# Designing a minibinder against a DUF1364 domain-containing protein

The target is a DUF1364 domain-containing protein from Burkholderiaceae, and the binder is a minibinder of 86 residues.

Target sequence: MTARISGLGIPKALTYRNKRIRESARDEECLVRLPGICMHGTAATIWSHYRGSAGGKGGALKSDDLCGAYACTACDAAYDGQQPPPAGMTYADVVAAWHEGHIRSIVRLHAKGVI

Starting binder sequence: MSKIIELFKEFKEVMRSLNVRFKKKADDEEAKKRLKRIEEEFEKHDKKYSAFFKKAPKADNKKELVKLRAGYLDVFKEFMLIFEIN

Modelled complex:
């Protein structure tokens, strides 16, 4: 069966949590890097969770630790819609930057052995 | 655009590395069948993403790129859940 089939008939797969991934953000730099907003440095980096794909239910945001990115709290807030996008960017641009950050973060997690 | 393609190549190598590791751990027939199906889904999604990069040279196609990347999140999530089954 495909990966998407497990989401149809296997409710437990909806609640994946991995503390090791969440705690791995310590001392990491932001990989989302929104211009004019990004705090840079390592002091404020968190594991930013994917905001639900269809823009519908946000209930899965914190429950799926595989779908995230190293983001400073300012970049996370922009992605989460709590502050406006950087000057000259739309929200779609912010989401695109977050997805690039996700890919960079997975590469980084693998490189340092977390996954 | 070249930078995005290289980032995608790195991500694909991570996915293949993880799949190799799980294949070594899969010791029953059901686990092996699950791996094969997930690998097929990854390759199917990878073809869609690669085709998009051939057709999407401009940044103003960001909404479509976001949709394709969301598809990667779904495939990645299901793929990684195999590694967390113990």
């Amino acid at each position: 069966m495909t990966a998407r089939i497990s989401g149809l008939g296997i409710p437990k797969a909806l609640t994946y949590r991995n503390k090791r991934i969440r705690e791995s953000a310590r001392d990491e730099e932001c990989l989302v890097r929104l211009p004019g907003i990004c705090m840079h440095g390592t002091a404020a980096t968190i594991w930013s969770h994917y905001r639900g794909s269809a823009g519908g239910k946000g209930g899965a945001l914190k429950s799926d630790d595989l779908c995230g990115a190293y983001a400073c709290t300012a970049c996370d807030a922009a992605y989460d819609g709590q502050q406006p996008p950087p000057a000259g960017m739309t929200y779609a641009d912010v989401v695109a930057a977050w997805h690039e950050g996700h890919i960079r973060s997975i590469v980084r997690l693998h490189a340092k052995g977390v996954i | 655009m070249s930078k995005i393609i290289e980032l995608f190549k790195e991500f694909k190598e991570v996915m293949r590395s993880l799949n190799v590791r799980f294949k070594k751990k899969a010791d029953d027939e059901e686990a092996k069948k699950r791996l094969k199906r997930i690998e097929e889904e990854f390759e199917k999604h990878d073809k869609k993403y690669s085709a998009f990069f051939k057709k999407a040279p401009k940044a103003d196609n960001k909404k479509e790129l976001v949709k394709l990347r969301a598809g990667y999140l779904d495939v990645f999530k299901e793929f990684m859940l195999i590694f967390e089954i113990n």

Every structure and every outcome described here comes from a model's prediction, and none has been measured in the laboratory.

## Helix 1 and the middle of helix 3

The first round makes one mutation to the starting design, R69E, and it is predicted to bind worse. R69 sits on the binder's helix 3, where it forms a salt bridge with the target's E100, hydrogen-bonds to the backbone of A96 and packs against H99. E69 keeps H99 and touches I103, but the salt bridge and the hydrogen bond are gone. The likely reason is charge: a negative side chain now sits near the target's negative E100. The starting design remains the best so far.

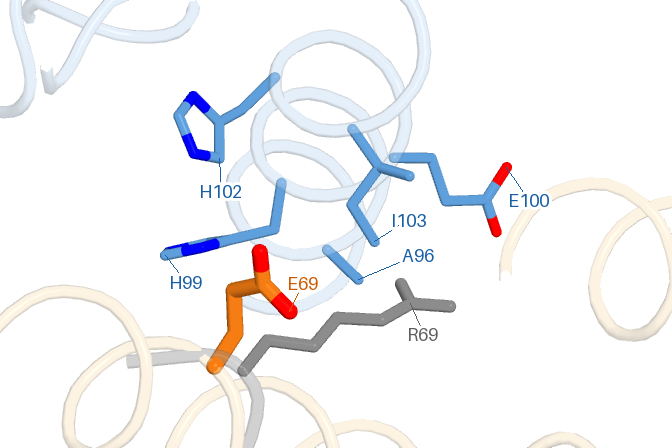
Close-up of R69E, with the old side chain in gray, the new one in orange and the target's A96, H99, E100, H102 and I103 in blue. Here and below, any dashes link polar atoms that lie close in one sampled model; the text counts only contacts that most of the models share.

The next round tries F11M on helix 1, and computed binding goes down. F11 lies against two greasy target residues, I103 and I106, and M11 still touches both. The binding pose moves a little, and the binder's L81, far away on helix 3, loses its contact with the target's L66. Methionine is greasy but has no aromatic ring, which may matter here, though the contacts at this position don't explain the drop. F11 stays.

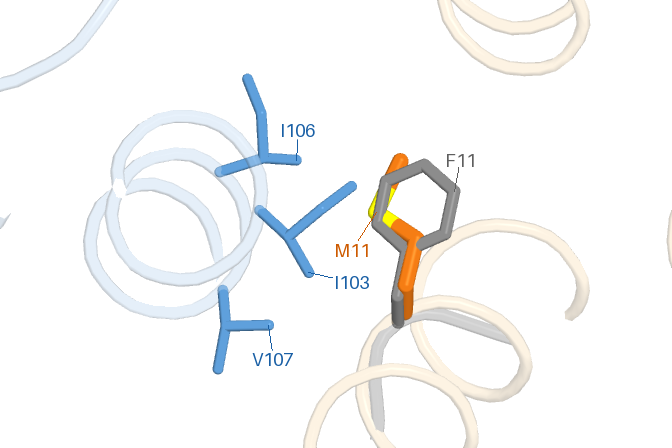
Close-up of F11M, with the target's I103, I106 and V107 drawn.

## The D64 and L14 end of helix 3

Further along helix 3, the mutation is K77R, and it is predicted to stabilize the complex by a large margin. K77 already forms a salt bridge with the target's D64 and packs on C67. R77 keeps both, adds a hydrogen bond to the backbone of L14, and reaches L61 and L66 as well. Both side chains are positive, so the gain probably comes from arginine's larger, flatter head group, which can do several jobs at once. R77 is carried forward in the new best design.

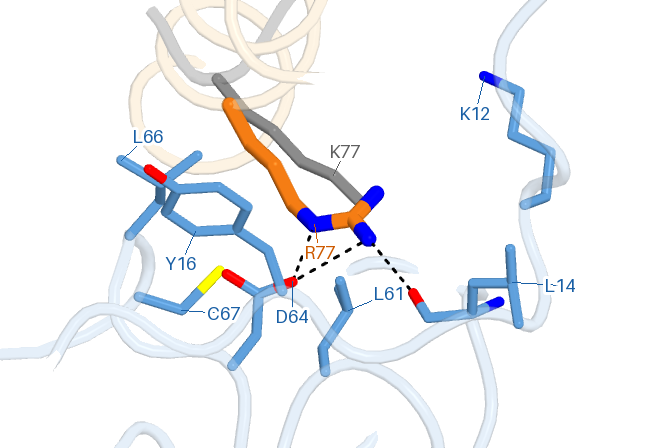
Close-up of K77R, with the target's K12, L14, Y16, L61, D64, L66 and C67 drawn.

One turn further on, L81F replaces a leucine with a larger aromatic residue, and it is predicted to be very harmful. In the best design so far, L81 packs on the target's I10, Y16 and L66. F81 keeps Y16 and picks up L14 and T15, but loses I10 and L66. The pose shifts, and other binder residues lose contacts too: V66 leaves V95, L73 leaves W98 and R77 leaves L61. The ring is probably too bulky for the space leucine fills. L81 is kept.

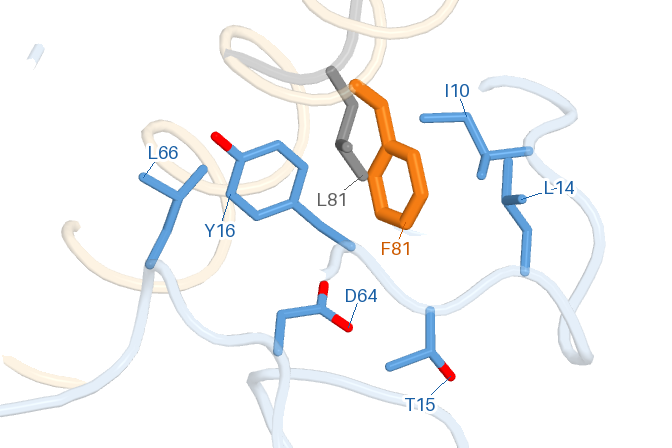
Close-up of L81F, with the target's I10, L14, T15, Y16, D64 and L66 drawn.

R77A then tests the new arginine by removing most of its side chain, and computed binding falls a long way. The salt bridge with D64 and the hydrogen bond to the backbone of L14 both disappear, leaving A77 with only slight contact to L66 and C67. L73 also loses W98. Alanine has neither the charge nor the length to replace what arginine does, which fits the size of the loss. R77 remains.

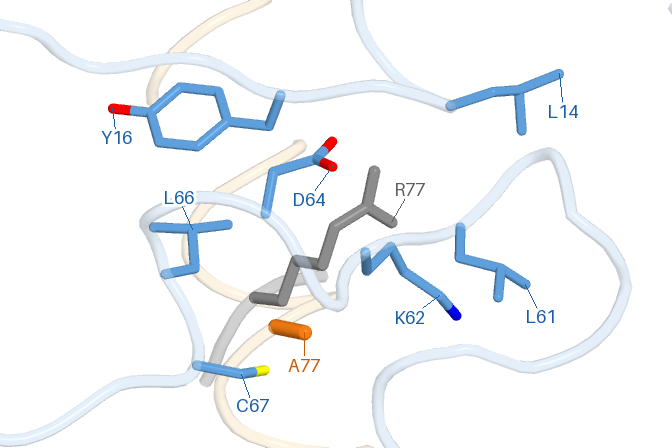
Close-up of R77A, with the target's L14, Y16, L61, K62, D64, L66 and C67 drawn.

## Helix 3 away from the main contacts

D74E lengthens an acidic side chain on helix 3, and it is predicted to be harmless, with no real change in either direction. Neither D74 nor E74 holds a steady contact with the target, and the negative charge is the same. A swap this mild, at a position doing so little at the interface, gives the prediction little to respond to. The best design so far keeps D74.

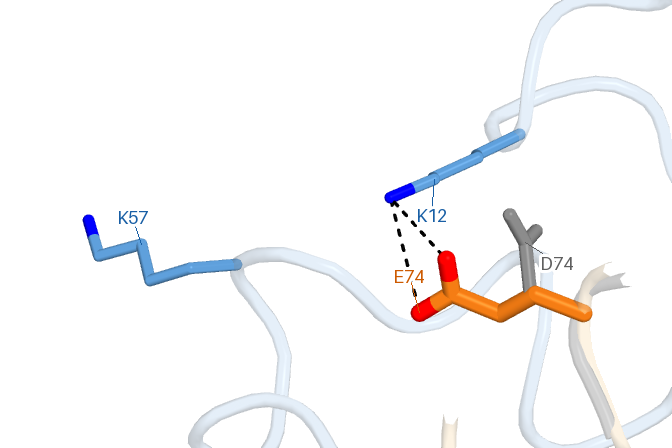
Close-up of D74E, with the target's K12 and K57 drawn.

L65Q, nearer the start of helix 3, is predicted to destabilize the complex strongly. L65 only grazes the target's A96, and Q65 has no steady contact at all, so little is lost directly. The pose shifts, however, and R69 gives up its hydrogen bond to the backbone of A96. Putting a polar side chain where a greasy one sat may disturb the helix that carries R69, but that is an inference. L65 stays.

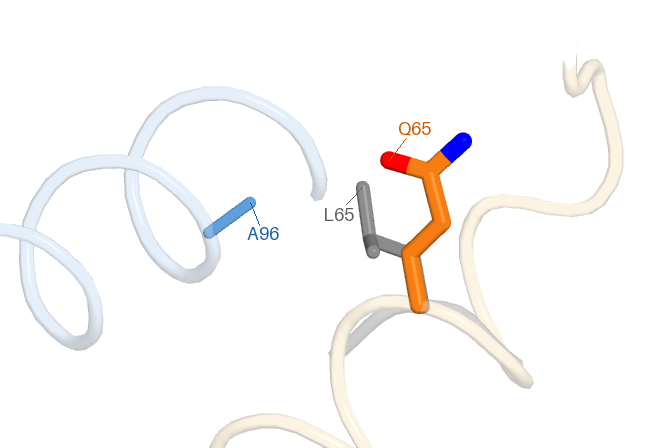
Close-up of L65Q, with the target's A96 drawn.

## Helices 1 and 3 together

This round combines four mutations, F11Y, F76L, L81V and N86I, and together they are predicted to bind worse. On helix 1, Y11 keeps I103 and I106 and gains a hydrogen bond to the target's H102. On helix 3, L76 holds L66 but loses I106 and I115, while the short V81 gives up I10, Y16 and L66 and merely brushes G9. I86, in the loop at the binder's end, touches nothing steadily, as N86 did. Elsewhere, S17 loses its hydrogen bond to H110, and L18 loses its packing there. The smaller side chains on helix 3 may leave gaps, but the round can't assign blame to any one mutation. None is kept.

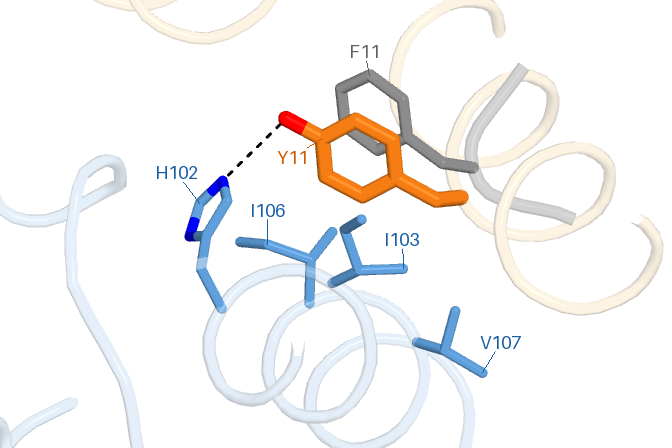
Close-up of F11Y, with the target's H102, I103, I106 and V107 drawn.

V75I adds a little greasy bulk on helix 3, and it is predicted to be helpful. Neither V75 nor I75 has a steady contact with the target. The one recorded change is a loss, with K62 no longer packing on D93. The contacts therefore don't explain the gain; the extra bulk may help inside the binder itself. I75 is carried forward.

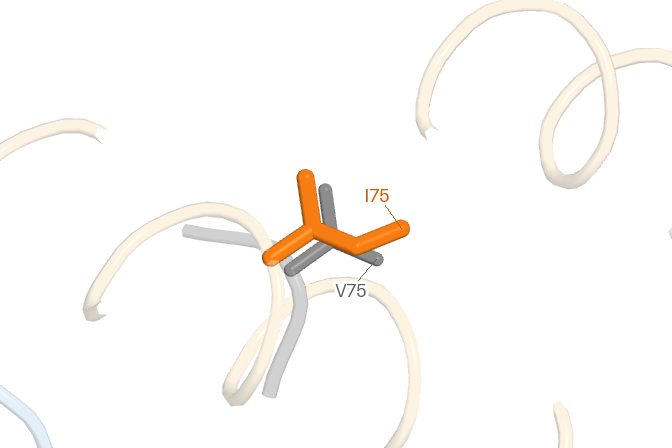
Close-up of V75I, where no target residue is close enough to be drawn.

The next combination is K58N, D74Q, F76L and M80F, and with it computed binding goes up. N58, in the loop before helix 3, has no steady contact, and Q74 only grazes L61, just as D74 did. L76 keeps L66 and I106 but gives up I115. F80 keeps L66 and I115 and adds the target's Y16, a plausible match between two aromatic rings. L81 now reaches L14 and T15, and R34 on helix 2 gains a hydrogen bond to the backbone of L8. There are costs: R77 loses its packing on L66 and C67, and L18 loses I115. The gain belongs to the group, and all four mutations enter the new best design.

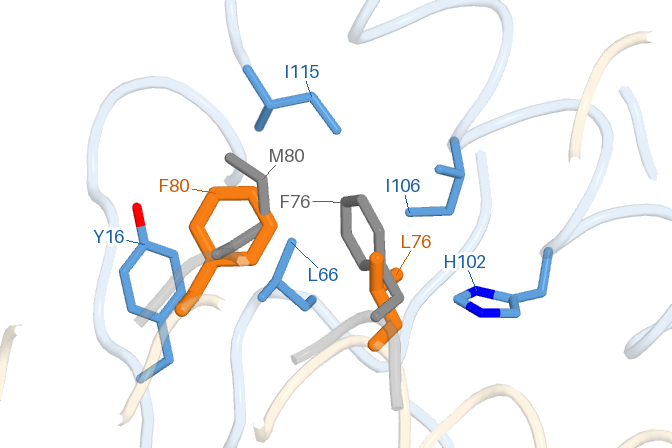
Close-up of F76L and M80F, with the target's Y16, L66, H102, I106 and I115 drawn.

## Helix 2 and the surrounding scaffold

A31G removes a small side chain from helix 2, and it is predicted to be harmful. Neither A31 nor G31 has a steady contact with the target, and no other contact changes, so the interface offers no explanation. Glycine does make a helix more flexible, which is one possible cause. A31 is retained.

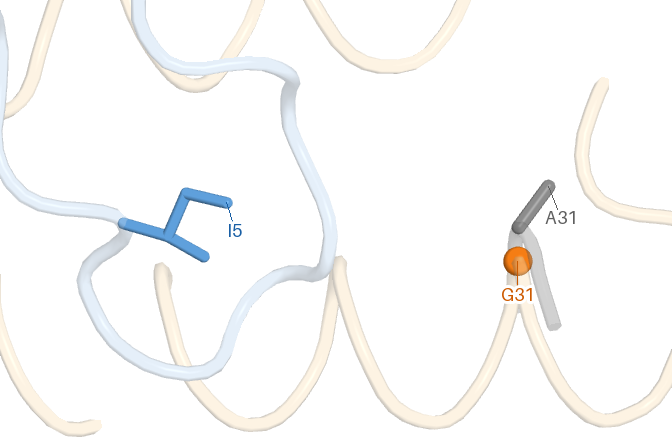
Close-up of A31G, with the target's I5 drawn.

F8Y, E10I, D28P and F80I are tried together, and the set is predicted to bind far worse. In the best design so far, F8 packs on I103, E10 on V107, and F80 on Y16, L66 and I115, while D28 sits in a loop without steady contact. For the variant, the model cannot settle on a reliable placement, so there are no new contacts to compare. Any of the four could be responsible, and all are dropped.

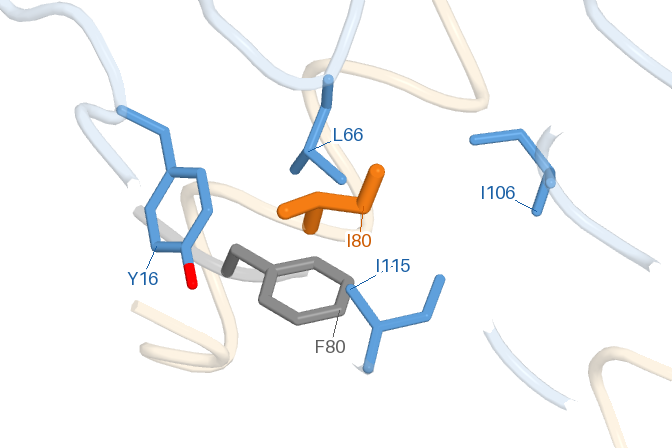
Close-up of F80I, with the variant laid onto the earlier design's pose and the target's Y16, L66, I106 and I115 drawn.

## Helix 3 and its neighbors, from H99 to D93

A70I enlarges a small residue on helix 3, and it is predicted to destabilize the complex strongly. A70 only grazes the target's H99, whereas I70 packs on both H99 and Y50. More contact at this spot does not bring better predicted binding: the neighboring L73 loses H99, which suggests that the larger side chain crowds a tight place. A70 stays.

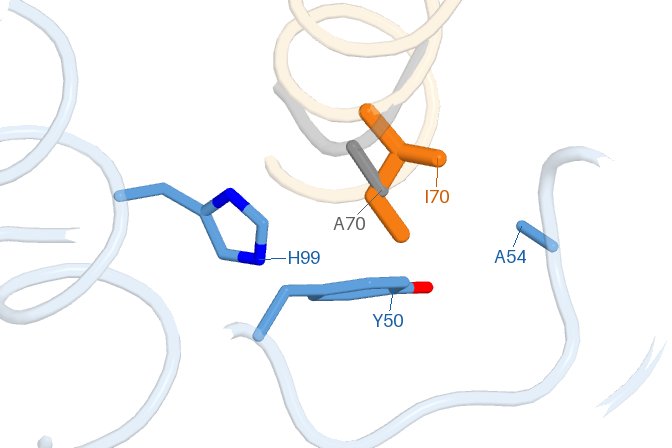
Close-up of A70I, with the target's Y50, A54 and H99 drawn.

R34N, K62L, F83R and E84Y come as a set, and computed binding goes down. N34 loses the hydrogen bond to the backbone of L8. L62 still packs near A92 and D93, but an uncharged side chain cannot keep K62's salt bridge with D93. R83 has no steady contact, like F83 before it, and Y84 loses E84's faint touch on L14 and Y16. The two lost polar links are reasonable suspects, though neither is isolated. The best design so far is unchanged.

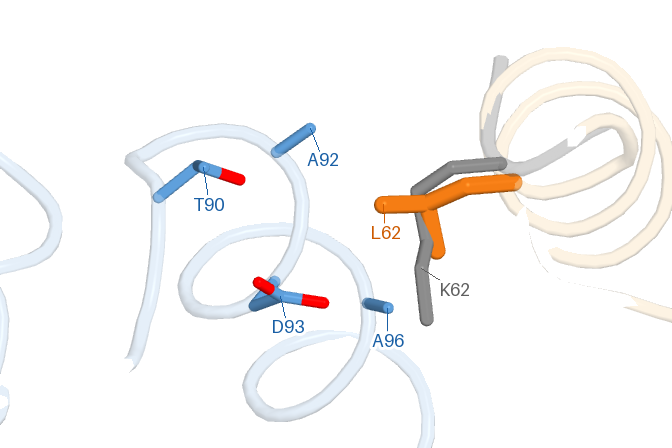
Close-up of K62L, with the target's T90, A92, D93 and A96 drawn.

A26I places a larger greasy residue in a loop of the binder, and it is predicted to bind worse. Neither A26 nor I26 holds a steady contact with the target. What changes is R34, which loses its hydrogen bond to the backbone of L8. The added bulk may disturb helix 2 from a distance, but the contacts show only the result. A26 is kept.

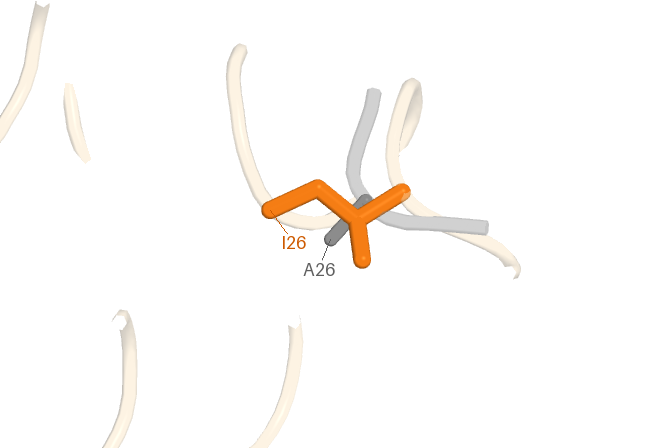
Close-up of A26I, where no target residue is close enough to be drawn.

## Across all the contact helices

I4M, R21K, L65I and L81M are made together, and they are predicted to be very harmful. M4 still packs on E100. K21 keeps the positive charge but loses R21's hydrogen bond to the backbone of I115. I65 loses the slight touch on A96, and M81 holds L14, T15 and Y16 but not I10. R34 and R69 also lose their hydrogen bonds to the backbones of L8 and A96. Losing several polar links at once may explain much of the drop, but no single mutation can be blamed. All four are set aside.

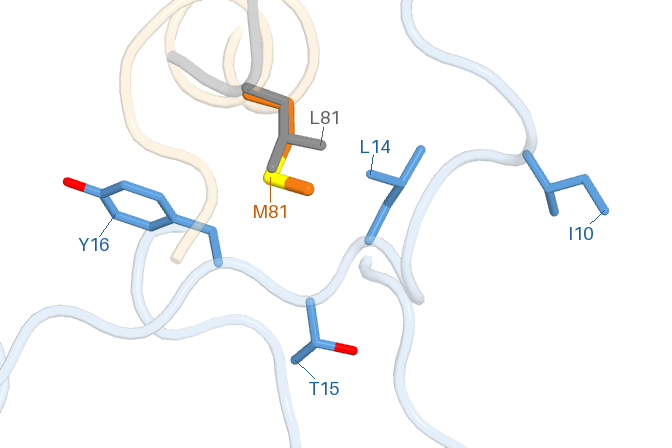
Close-up of L81M, with the target's I10, L14, T15 and Y16 drawn.

V14K, R69E, Q74N and L76P form another set, and computed binding falls sharply. Before the change, V14 packs on V107 and H110, R69 bridges to E100, Q74 grazes L61, and L76 packs on L66 and I106. The model finds no dependable pose for the variant, so its contacts cannot be read. Proline in a helix and a charge at a greasy contact are both plausible problems, but the set doesn't separate them. None is adopted.

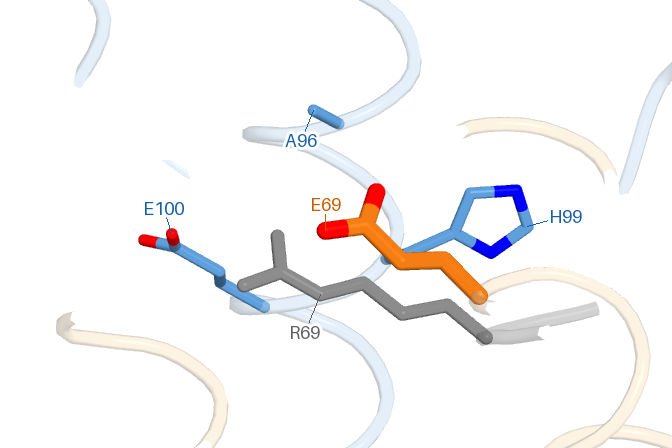
Close-up of R69E, with the target's A96, H99 and E100 drawn.

The overall best is therefore the design carrying K77R, V75I, K58N, D74Q, F76L and M80F, and it is predicted to bind far better than the start.

Final binder sequence: MSKIIELFKEFKEVMRSLNVRFKKKADDEEAKKRLKRIEEEFEKHDKKYSAFFKKAPNADNKKELVKLRAGYLQILREFFLIFEIN

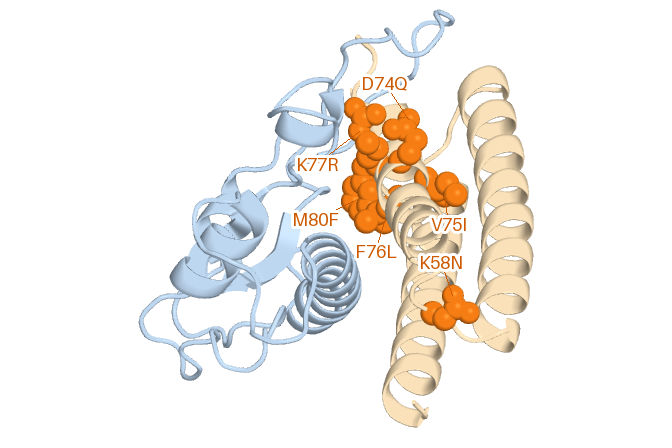
The whole final complex, with the target in pale blue, the binder in pale orange and the side chains that differ from the start as orange spheres.

## What this target wants from a binder

The predictions favor a helix 3 with positive charge at both ends of its contact surface. Arginine at 77 has the clearest support: it beats lysine, and alanine in its place is very costly. It answers D64 and the backbone of L14. Arginine at 69 answers E100 and the backbone of A96, and glutamate there is best avoided. K62, facing D93, and R34, facing the backbone of L8, look worth keeping, but their replacements were tested only in a group.

Between these charges, the target offers greasy and aromatic surface. Leucine suits 81, where phenylalanine does badly on its own, and valine and methionine appear only in losing sets. Phenylalanine at 80 and leucine at 76 belong to a winning set, so their separate worth is unknown. On helix 1, phenylalanine at 11 is favored over methionine against I103 and I106.

Position 70 should stay small. Away from direct contact, the predictions favor leucine at 65, isoleucine at 75, and alanine at 26 and 31, while 74 tolerates a change from aspartate to glutamate. Residues that barely meet the target can still matter, and added contact is no guarantee of better predicted binding.